A binder for this site on the STAS-like domain-containing protein from Roseibium sp. faced a problem of mixed chemistry. Aliphatic side chains from helices and a neighboring strand lay beside a glutamate, a histidine, an arginine and exposed backbone. Covering nonpolar surface is generally favorable, but polar groups that lose their water need new partners.

The target sequence was: MDIVVRNIVPNCDTNADGALIKAALTEHLCADRLVTVDFSGINNVTSSFVNTAFLELIEEFGARKFKSVVSVANATKQTADMIKRRVTGQTGKLASVA

The starting design, a 71-residue helical minibinder, was: SSAERAIRTTFKHSGGDPEQERRARYVIRLILEARFGPNVRFTDEDFRKLRRAYEAGDREFFRRFFEARRQ

Structure prediction before any mutation:
């Protein structure tokens, strides 16, 4: 089953935008129903959006279950990296100076 | 229930204009399909009834709505 982000929000800027995506995903996680989140047409996302849409679910269900149910498609590198950092628990860390 | 909470969140963040109504309908269909399967009944009248129940704070209607679809 696919969830098309542009059919839910015009952009991924705010906590309110994230809340709608979270609402669409919650029952899939409760039911263990595989879902793909399609970011077609979305050029970037904010931390506010990613934290509300994804981090809250990762905290509630755990990273392992989140990864087993939710897949991401057609995301820019920036969007994919921001989501991946929340899955791995590495929010906001910068590369070490070497 | 998680589905009821998700539907209430959907209405909370949607306005009444046609575009926001279309997006809310899409999200609620996704929620219901996740809970009850792809063949769940969700008509335009069902959407209007859910919105009215949300606006009235009628949680009993939500319970009846979900119970009717468990079959």
């Amino acid at each position: 089953m696919d969830i098309v982000v542009r059919n839910i929000v015009p952009n991924c800027d705010t906590n309110a935008d994230g809340a709608l995506i979270k609402a669409a995903l919650t029952e899939h996680l409760c039911a263990d129903r595989l879902v793909t989140v399609d970011f077609s047409g979305i050029n970037n996302v904010t931390s506010s959006f990613v934290n509300t849409a994804f981090l809250e679910l990762i905290e509630e269900f755990g990273a392992r279950k989140f990864k087993s149910v939710v897949s991401v498609a057609n995301a820019t590198k920036q969007t994919a990296d921001m989501i991946k950092r929340r899955v791995t628990g590495q929010t906001g860390k910068l590369a070490s100076v070497a | 229930s998680s589905a009821e909470r998700a539907i209430r969140t959907t209405f909370k963040h949607s306005g009444g204009d046609p575009e926001q109504e279309r997006r809310a309908r899409y999200v609620i269909r996704l929620i219901l399909e996740a809970r009850f399967g792809p063949n769940v009944r969700f008509t335009d009248e069902d959407f209007r009834k859910l919105r009215r129940a949300y606006e009235a704070g009628d949680r009993e209607f939500f319970r009846r709505f979900f119970e009717a679809r468990r079959q």

Nothing was measured in a laboratory: all structures and outcomes were computed predictions. A script chose the edits, and each mutant was compared with the parent sequence, meaning the best design up to that point.

The first mutant combined A6N, R8L, H13N and R70A. In the binder's first helix, A6 had touched target A23, and H13 had covered target A16, A19 and L20; neither arginine had a steady contact. With these edits made, the parent sequence was predicted to remain the better binder. N6 reached target T26 as well as A23, but N13 kept only target L20, and binder L30 lost target M1. Reduced nonpolar coverage may have outweighed the added contact.

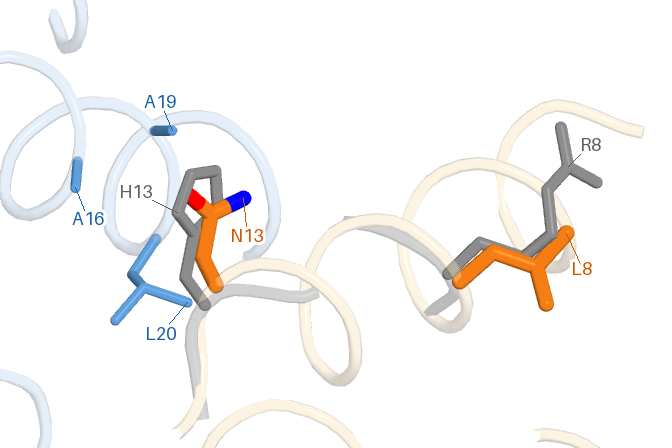
H13N and R8L are shown with target A16, A19 and L20, with old side chains gray, new ones orange and target residues blue. The close-ups each come from a single predicted structure, whose polar contacts are dashed; a bond that most other predictions lack is treated as absent in the text.

The next mutant altered the second helix with R23K, V27I, E33D and A34L. R23 had lain against target I8, V9 and P10, V27 against target I8 and A24, and E33 against target M1. A34 had met target E27 and H28, its backbone hydrogen-bonding to target R33. For this binder, the edits were predicted to hinder binding severely. No reliable arrangement of the complex emerged, so new contacts could not be read. Crowding by the larger side chains at 27 and 34 was one possible cause.

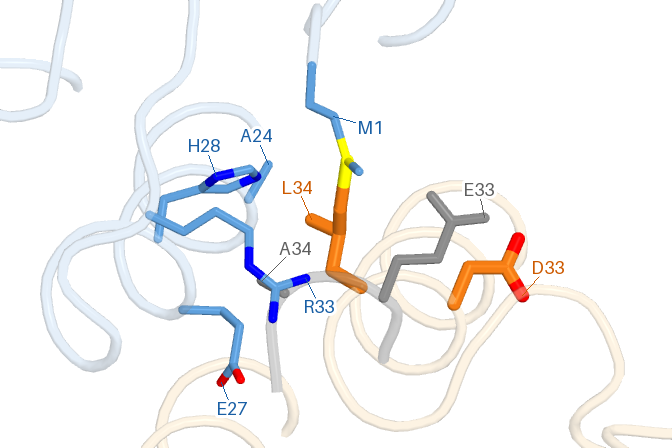
A34L and E33D are shown with target M1, E27, H28 and R33.

A3Y, Y26W, A34Q and G37Q came together. The backbone of A3 had hydrogen-bonded to target E27, while Y26 had bonded to the backbone of target V4 and rested on target N7 and I8. A34 had adjoined target H28, and G37 had grazed target R33. In terms of predicted binding, this was a long step backward. The binder's position became uncertain, perhaps partly because tryptophan lacks tyrosine's hydroxyl.

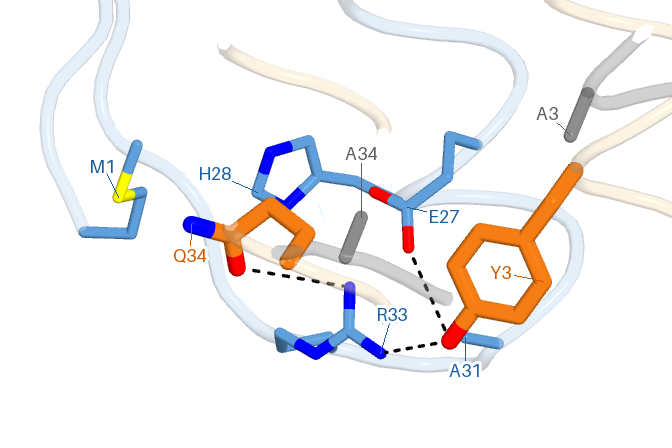
A34Q and A3Y are shown with target E27, H28, A31 and R33.

S2F, T9L, L30I and A34W replaced, respectively, a hydrogen-bond partner of target E27 and residues touching target A23, M1 and I3, and E27 and H28. The computed effect on binding was strongly detrimental, and no dependable complex formed. An indole may have been too large for alanine's place, though no edit was isolated.

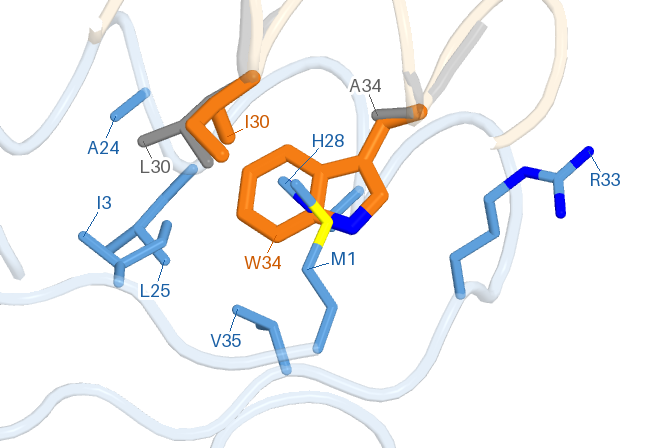
A34W and L30I are laid onto the parent's pose near target M1, I3, H28 and R33.

Y26N, V27A, I31R and R35H changed two neighbors of target I8, along with I31, which had touched target A23, and R35, which had leaned on target E27. Relative to the parent sequence, the modelled interaction became far weaker, with no settled geometry. Losing the aromatic ring or bringing a charge onto nonpolar surface could each have contributed.

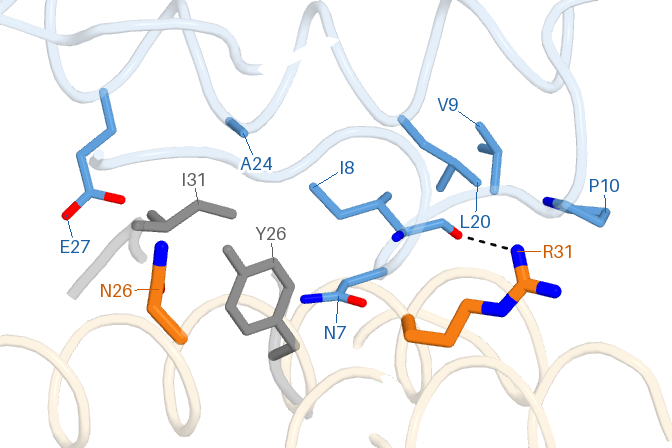
Y26N and I31R are shown with target N7, I8, A24 and E27.

V27E, L30V, E33W and R35H ran along the second helix, whose original residues had met target I8, I3, M1 and E27 in that order. If these edits went ahead, the parent sequence was expected to be much the better binder. The mutant could not be placed reliably. A carboxylate facing target I8 would probably have shed water without gaining a partner.

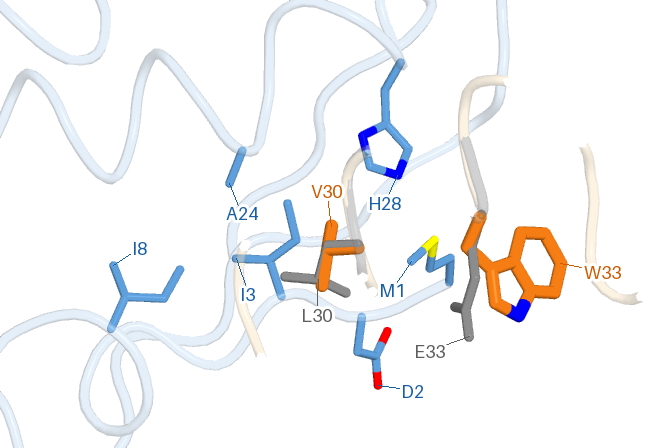
E33W and L30V are laid onto the parent's pose near target M1, D2 and I3.

A3M, H13P, L30E and I31V altered residues that had contacted target E27, L20, I3 and A23, respectively. For this binder, the combination was predicted to hinder binding greatly, and it left the contacts undefined. Proline tends to disrupt helices, and glutamate seemed a poor substitute for leucine against target M1 and I3.

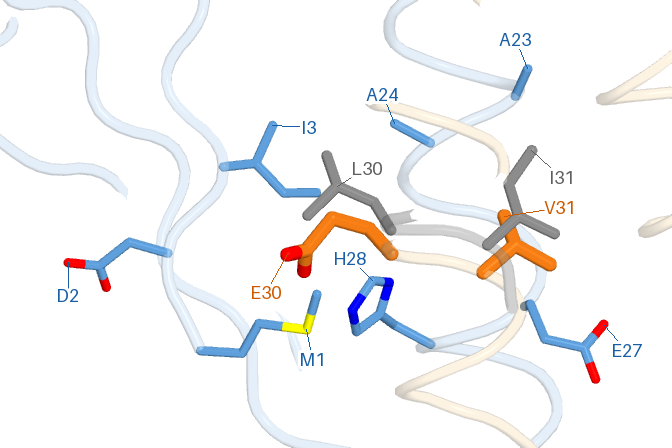
L30E and I31V are laid onto the parent's pose near target M1, I3 and A23.

R23W, L30V, I31K and A34Q changed the side chains facing target I8 through P10, M1 and I3, A23, and E27 and H28. In terms of modelled binding, they were a major retreat from the parent sequence. No trustworthy pose remained. As with arginine earlier, a charge at binder position 31 may have been costly.

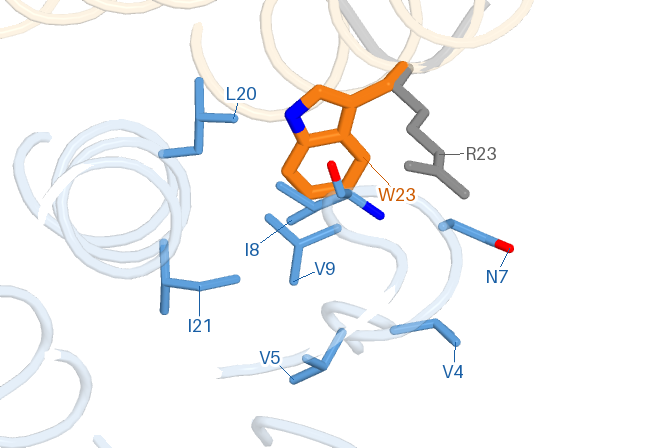
R23W is laid onto the parent's pose near target N7, I8 and V9.

Another mutant carried R8L, T10V, V27A and E33Q. R8 had made no lasting contact, T10 had touched target L20, V27 had touched target I8 and A24, and E33 had touched target M1. The predicted effect on binding was favorable, and all four edits passed into the parent sequence. V10 and Q33 kept the same partners, A27 kept only target I8, and L8 stayed off the interface. The unedited binder R23 gained hydrogen bonds to the backbone of target R6 and V9.

Valine has threonine's shape with a methyl in place of the hydroxyl, which plausibly suited the target leucine. The smaller A27 may have let the helix settle so that R23 reached the target backbone. No single edit could take the credit, but R8L and V27A, both present in earlier losing mutants, were evidently tolerable in this company.

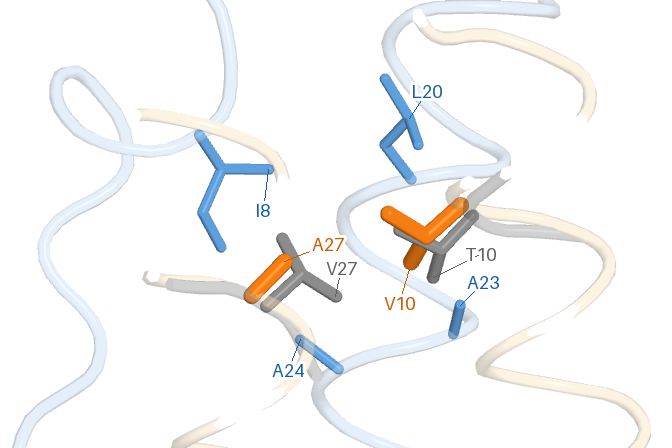
V27A and T10V are shown with target I8, L20, A23 and A24.

E4L, S14I, G16P and K49G all changed residues without a steady target contact, S14 and G16 lying in the loop after the first helix. Relative to the new parent sequence, they made the predicted interaction stronger, and all were carried forward. I14 now rested on target L20, while the other three remained out of contact, and binder R23 lost its hydrogen bond to target V9. Extra nonpolar cover for the target leucine was the most direct explanation, although proline might also have stiffened the loop.

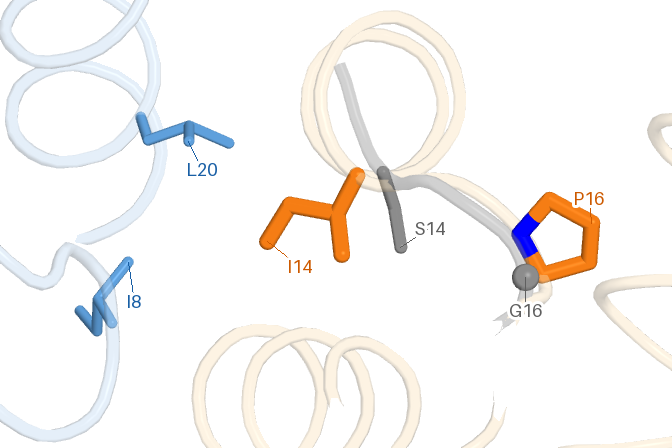
S14I and G16P are shown with target I8 and L20.

R23Y, Y26L, A27M and A34G followed. R23 and Y26 had bonded to the backbone of target R6 and V4, A27 had touched target I8, and A34 had met target E27 and H28. With these edits in place, the parent sequence was predicted to bind far better than the mutant, which found no clear position. Removing both side chains that bonded to the target backbone was a likely contributor.

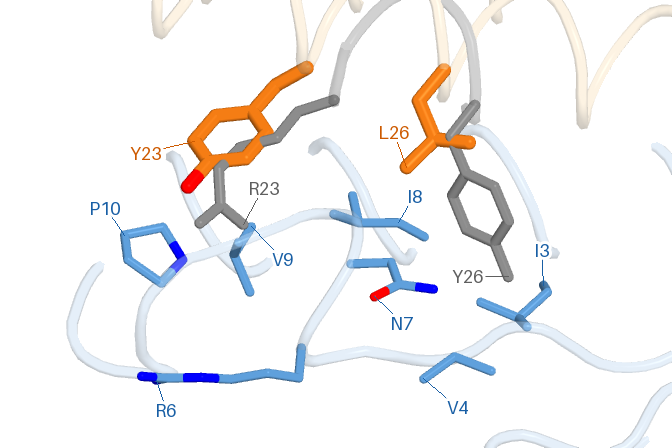
R23Y and Y26L are shown with target V4, R6, N7, I8 and P10.

In the mutant with S2M, A6L, Y26N and I31W, the old S2 had bonded to target E27, Y26 had bonded to target V4, and A6 and I31 had shared target A23. For this binder, the set was computed to hinder binding sharply. The interface was left unresolved; enlarging both residues around target A23 may have held the helices away.

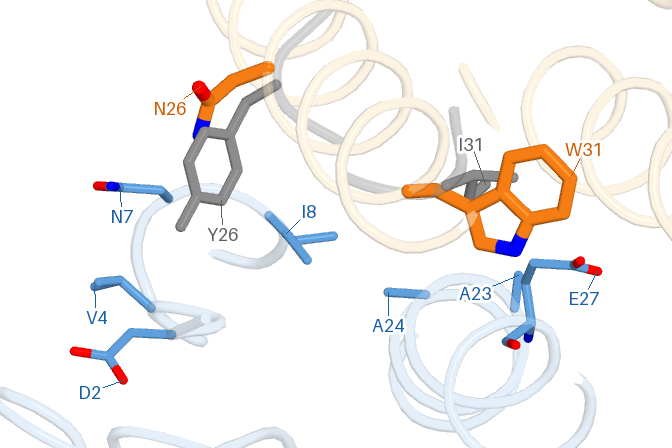
Y26N and I31W are laid onto the parent's pose near target V4, N7, I8 and A23.

A3R, I14V, I31L and G37P affected contacts with target E27, L20 and A23 and a glancing approach to target R33. In terms of expected binding, this was a large step down, without a credible pose. The original contacts did not readily explain so large a loss, although proline at 37 might have forbidden a loop conformation open to glycine.

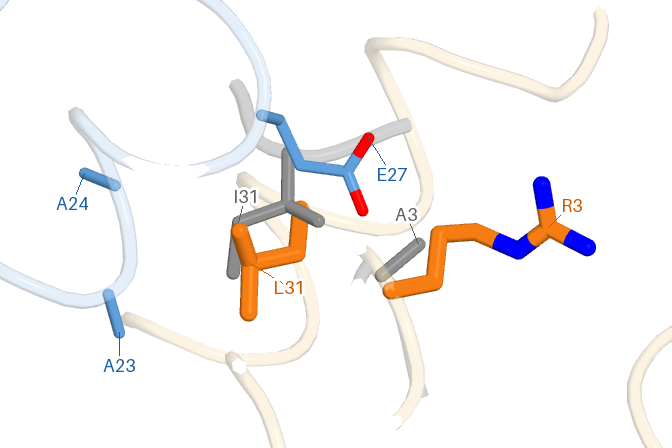
I31L and A3R are shown with target A23, A24 and E27.

I14W, A27M, L30W and R35N replaced the partners of target L20, I8, and M1 and I3, plus an arginine that by now formed a salt bridge with target E27. The modelled effect on binding was highly detrimental. No firm contacts could be assigned. The added bulk may have overfilled the interface, and asparagine could not supply the charge.

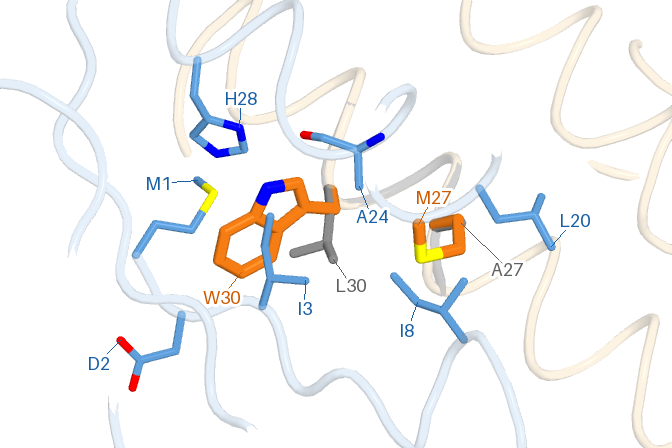
L30W and A27M are laid onto the parent's pose near target M1, I3, I8 and L20.

R23K, L30F, A34S and F36Y were chemically modest edits. R23 had bonded to target R6, L30 had covered target M1 and I3, A34 had adjoined target H28, and F36 had brushed target R33. Relative to the parent sequence, the computed interaction was much weaker, and its geometry doubtful. Lysine keeps arginine's charge but not its flat, hydrogen-bonding guanidinium, so similar character may not have been enough without similar shape.

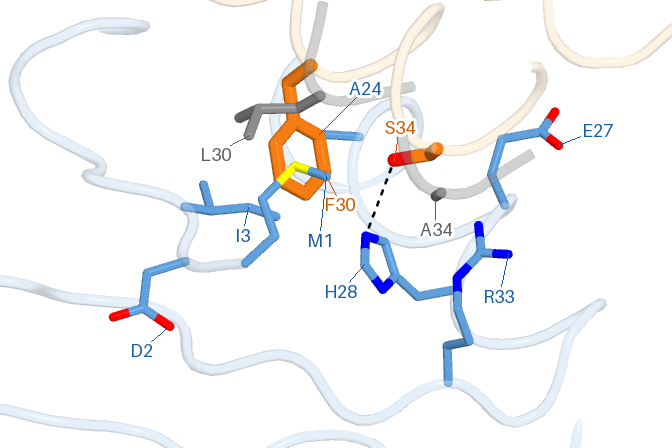
L30F and A34S are shown with target M1, I3, E27, H28 and R33.

S2Y, A3Y, L30F and R35N changed the leucine on target M1 and I3 and the residues making polar contacts with target E27. If they were adopted, the parent sequence was expected to remain the better binder by far. No convincing complex resulted, possibly because the target carboxylate lost both the serine hydroxyl and the arginine charge.

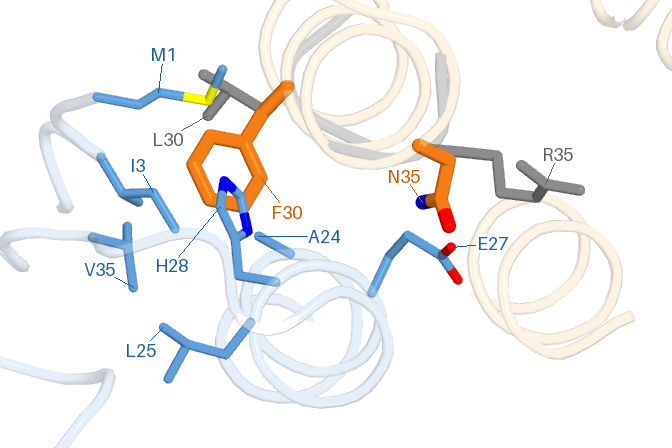
L30F and R35N are laid onto the parent's pose near target M1, I3, E27 and H28.

T9N, P16A, R23N and A34H were tried together. T9 had lain on target A19 and A23, P16 had no steady partner, R23 had bonded to target R6, and A34 had met target E27 and H28. For this binder, the edits were predicted to impair binding heavily, and the pose was indeterminate. Asparagine may have been too short at 23, or histidine too large at 34.

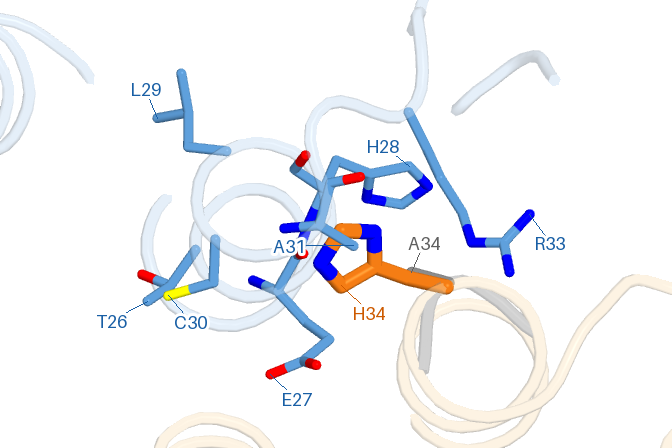
A34H is laid onto the parent's pose near target E27, H28, A31 and R33.

A3W, V10L, R23Y and L30Y replaced residues touching target E27, L20, R6 and I3, respectively. In terms of predicted binding, the mutant fell far behind the parent sequence and had no well-defined placement. Three new aromatic rings may have fitted poorly where a methyl group and more flexible chains had been.

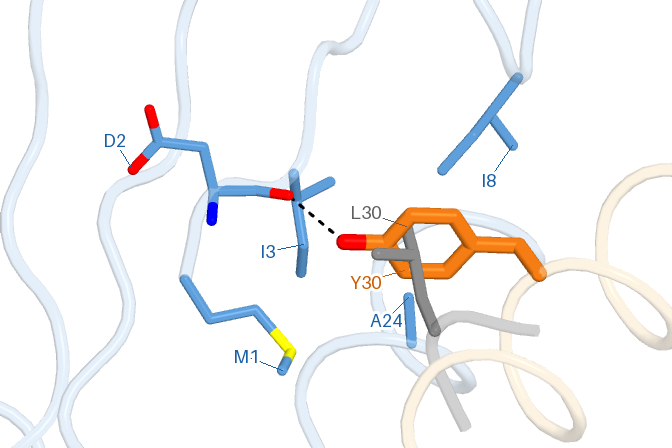
L30Y is shown with target M1, D2, I3, I8 and A24.

R23H, Q33H, A34D and R35F changed the hydrogen-bond donor to target R6, a neighbor of target M1, and two residues against target E27. The computed effect on binding was markedly detrimental, with no secure arrangement of the chains. Adding an acid beside the target glutamate while removing its salt bridge could have turned attraction into repulsion.

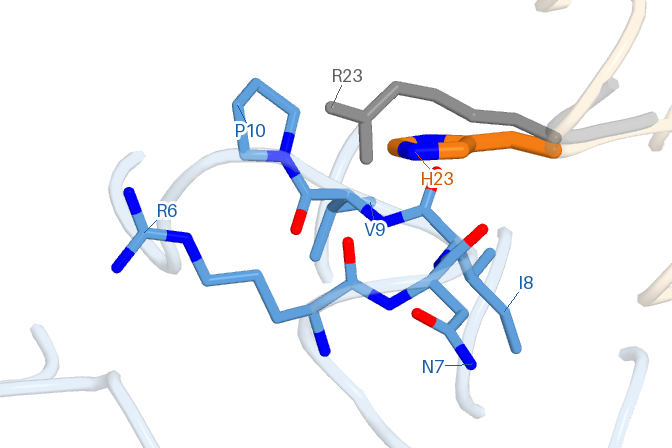
R23H is laid onto the parent's pose near target R6, N7, I8, V9 and P10.

The best design overall was the tenth mutant, which carried E4L, R8L, T10V, S14I, G16P, V27A, E33Q and K49G. Its interface was modelled with confidence, and it was predicted to bind far better than the starting design.

Its sequence was: SSALRAILTVFKHIGPDPEQERRARYAIRLILQARFGPNVRFTDEDFRGLRRAYEAGDREFFRRFFEARRQ

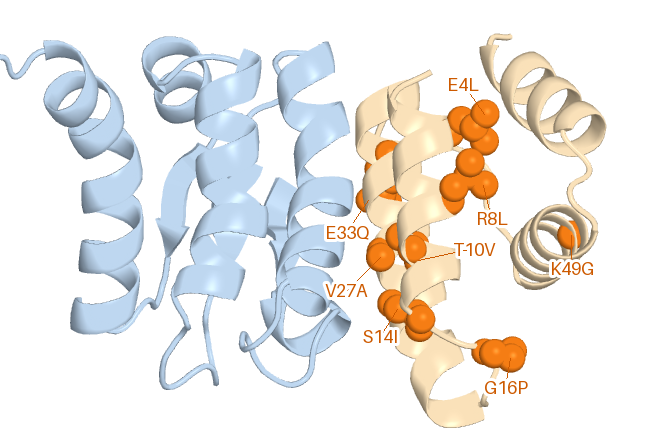
The whole final complex is shown with the target pale blue, the binder pale orange and side chains that differ from the start as orange spheres.

For this target, the predictions favored compact nonpolar cover bordered by polar contacts. Binder V10 and I14 joined H13 around target L20, binder A6, T9 and I31 surrounded target A23, a small A27 faced target I8, and L30 and Q33 covered target M1, with L30 also reaching target I3. On one side, binder R23 and Y26 combined packing on target N7 and I8 with hydrogen bonds to the target backbone. On the other, binder S2, the backbone of A3 and the positive R35 engaged target E27, with a small A34 alongside.

The predictions disfavored combinations that put charges at binder positions 27, 30 or 31, added bulk within the interface, or removed those polar partners. Every mutant that replaced R23, Y26, L30, I31, A34 or R35 fared far worse, though always with other edits present, so no single requirement was proved. The predicted gains came with that set intact and more aliphatic surface against target L20.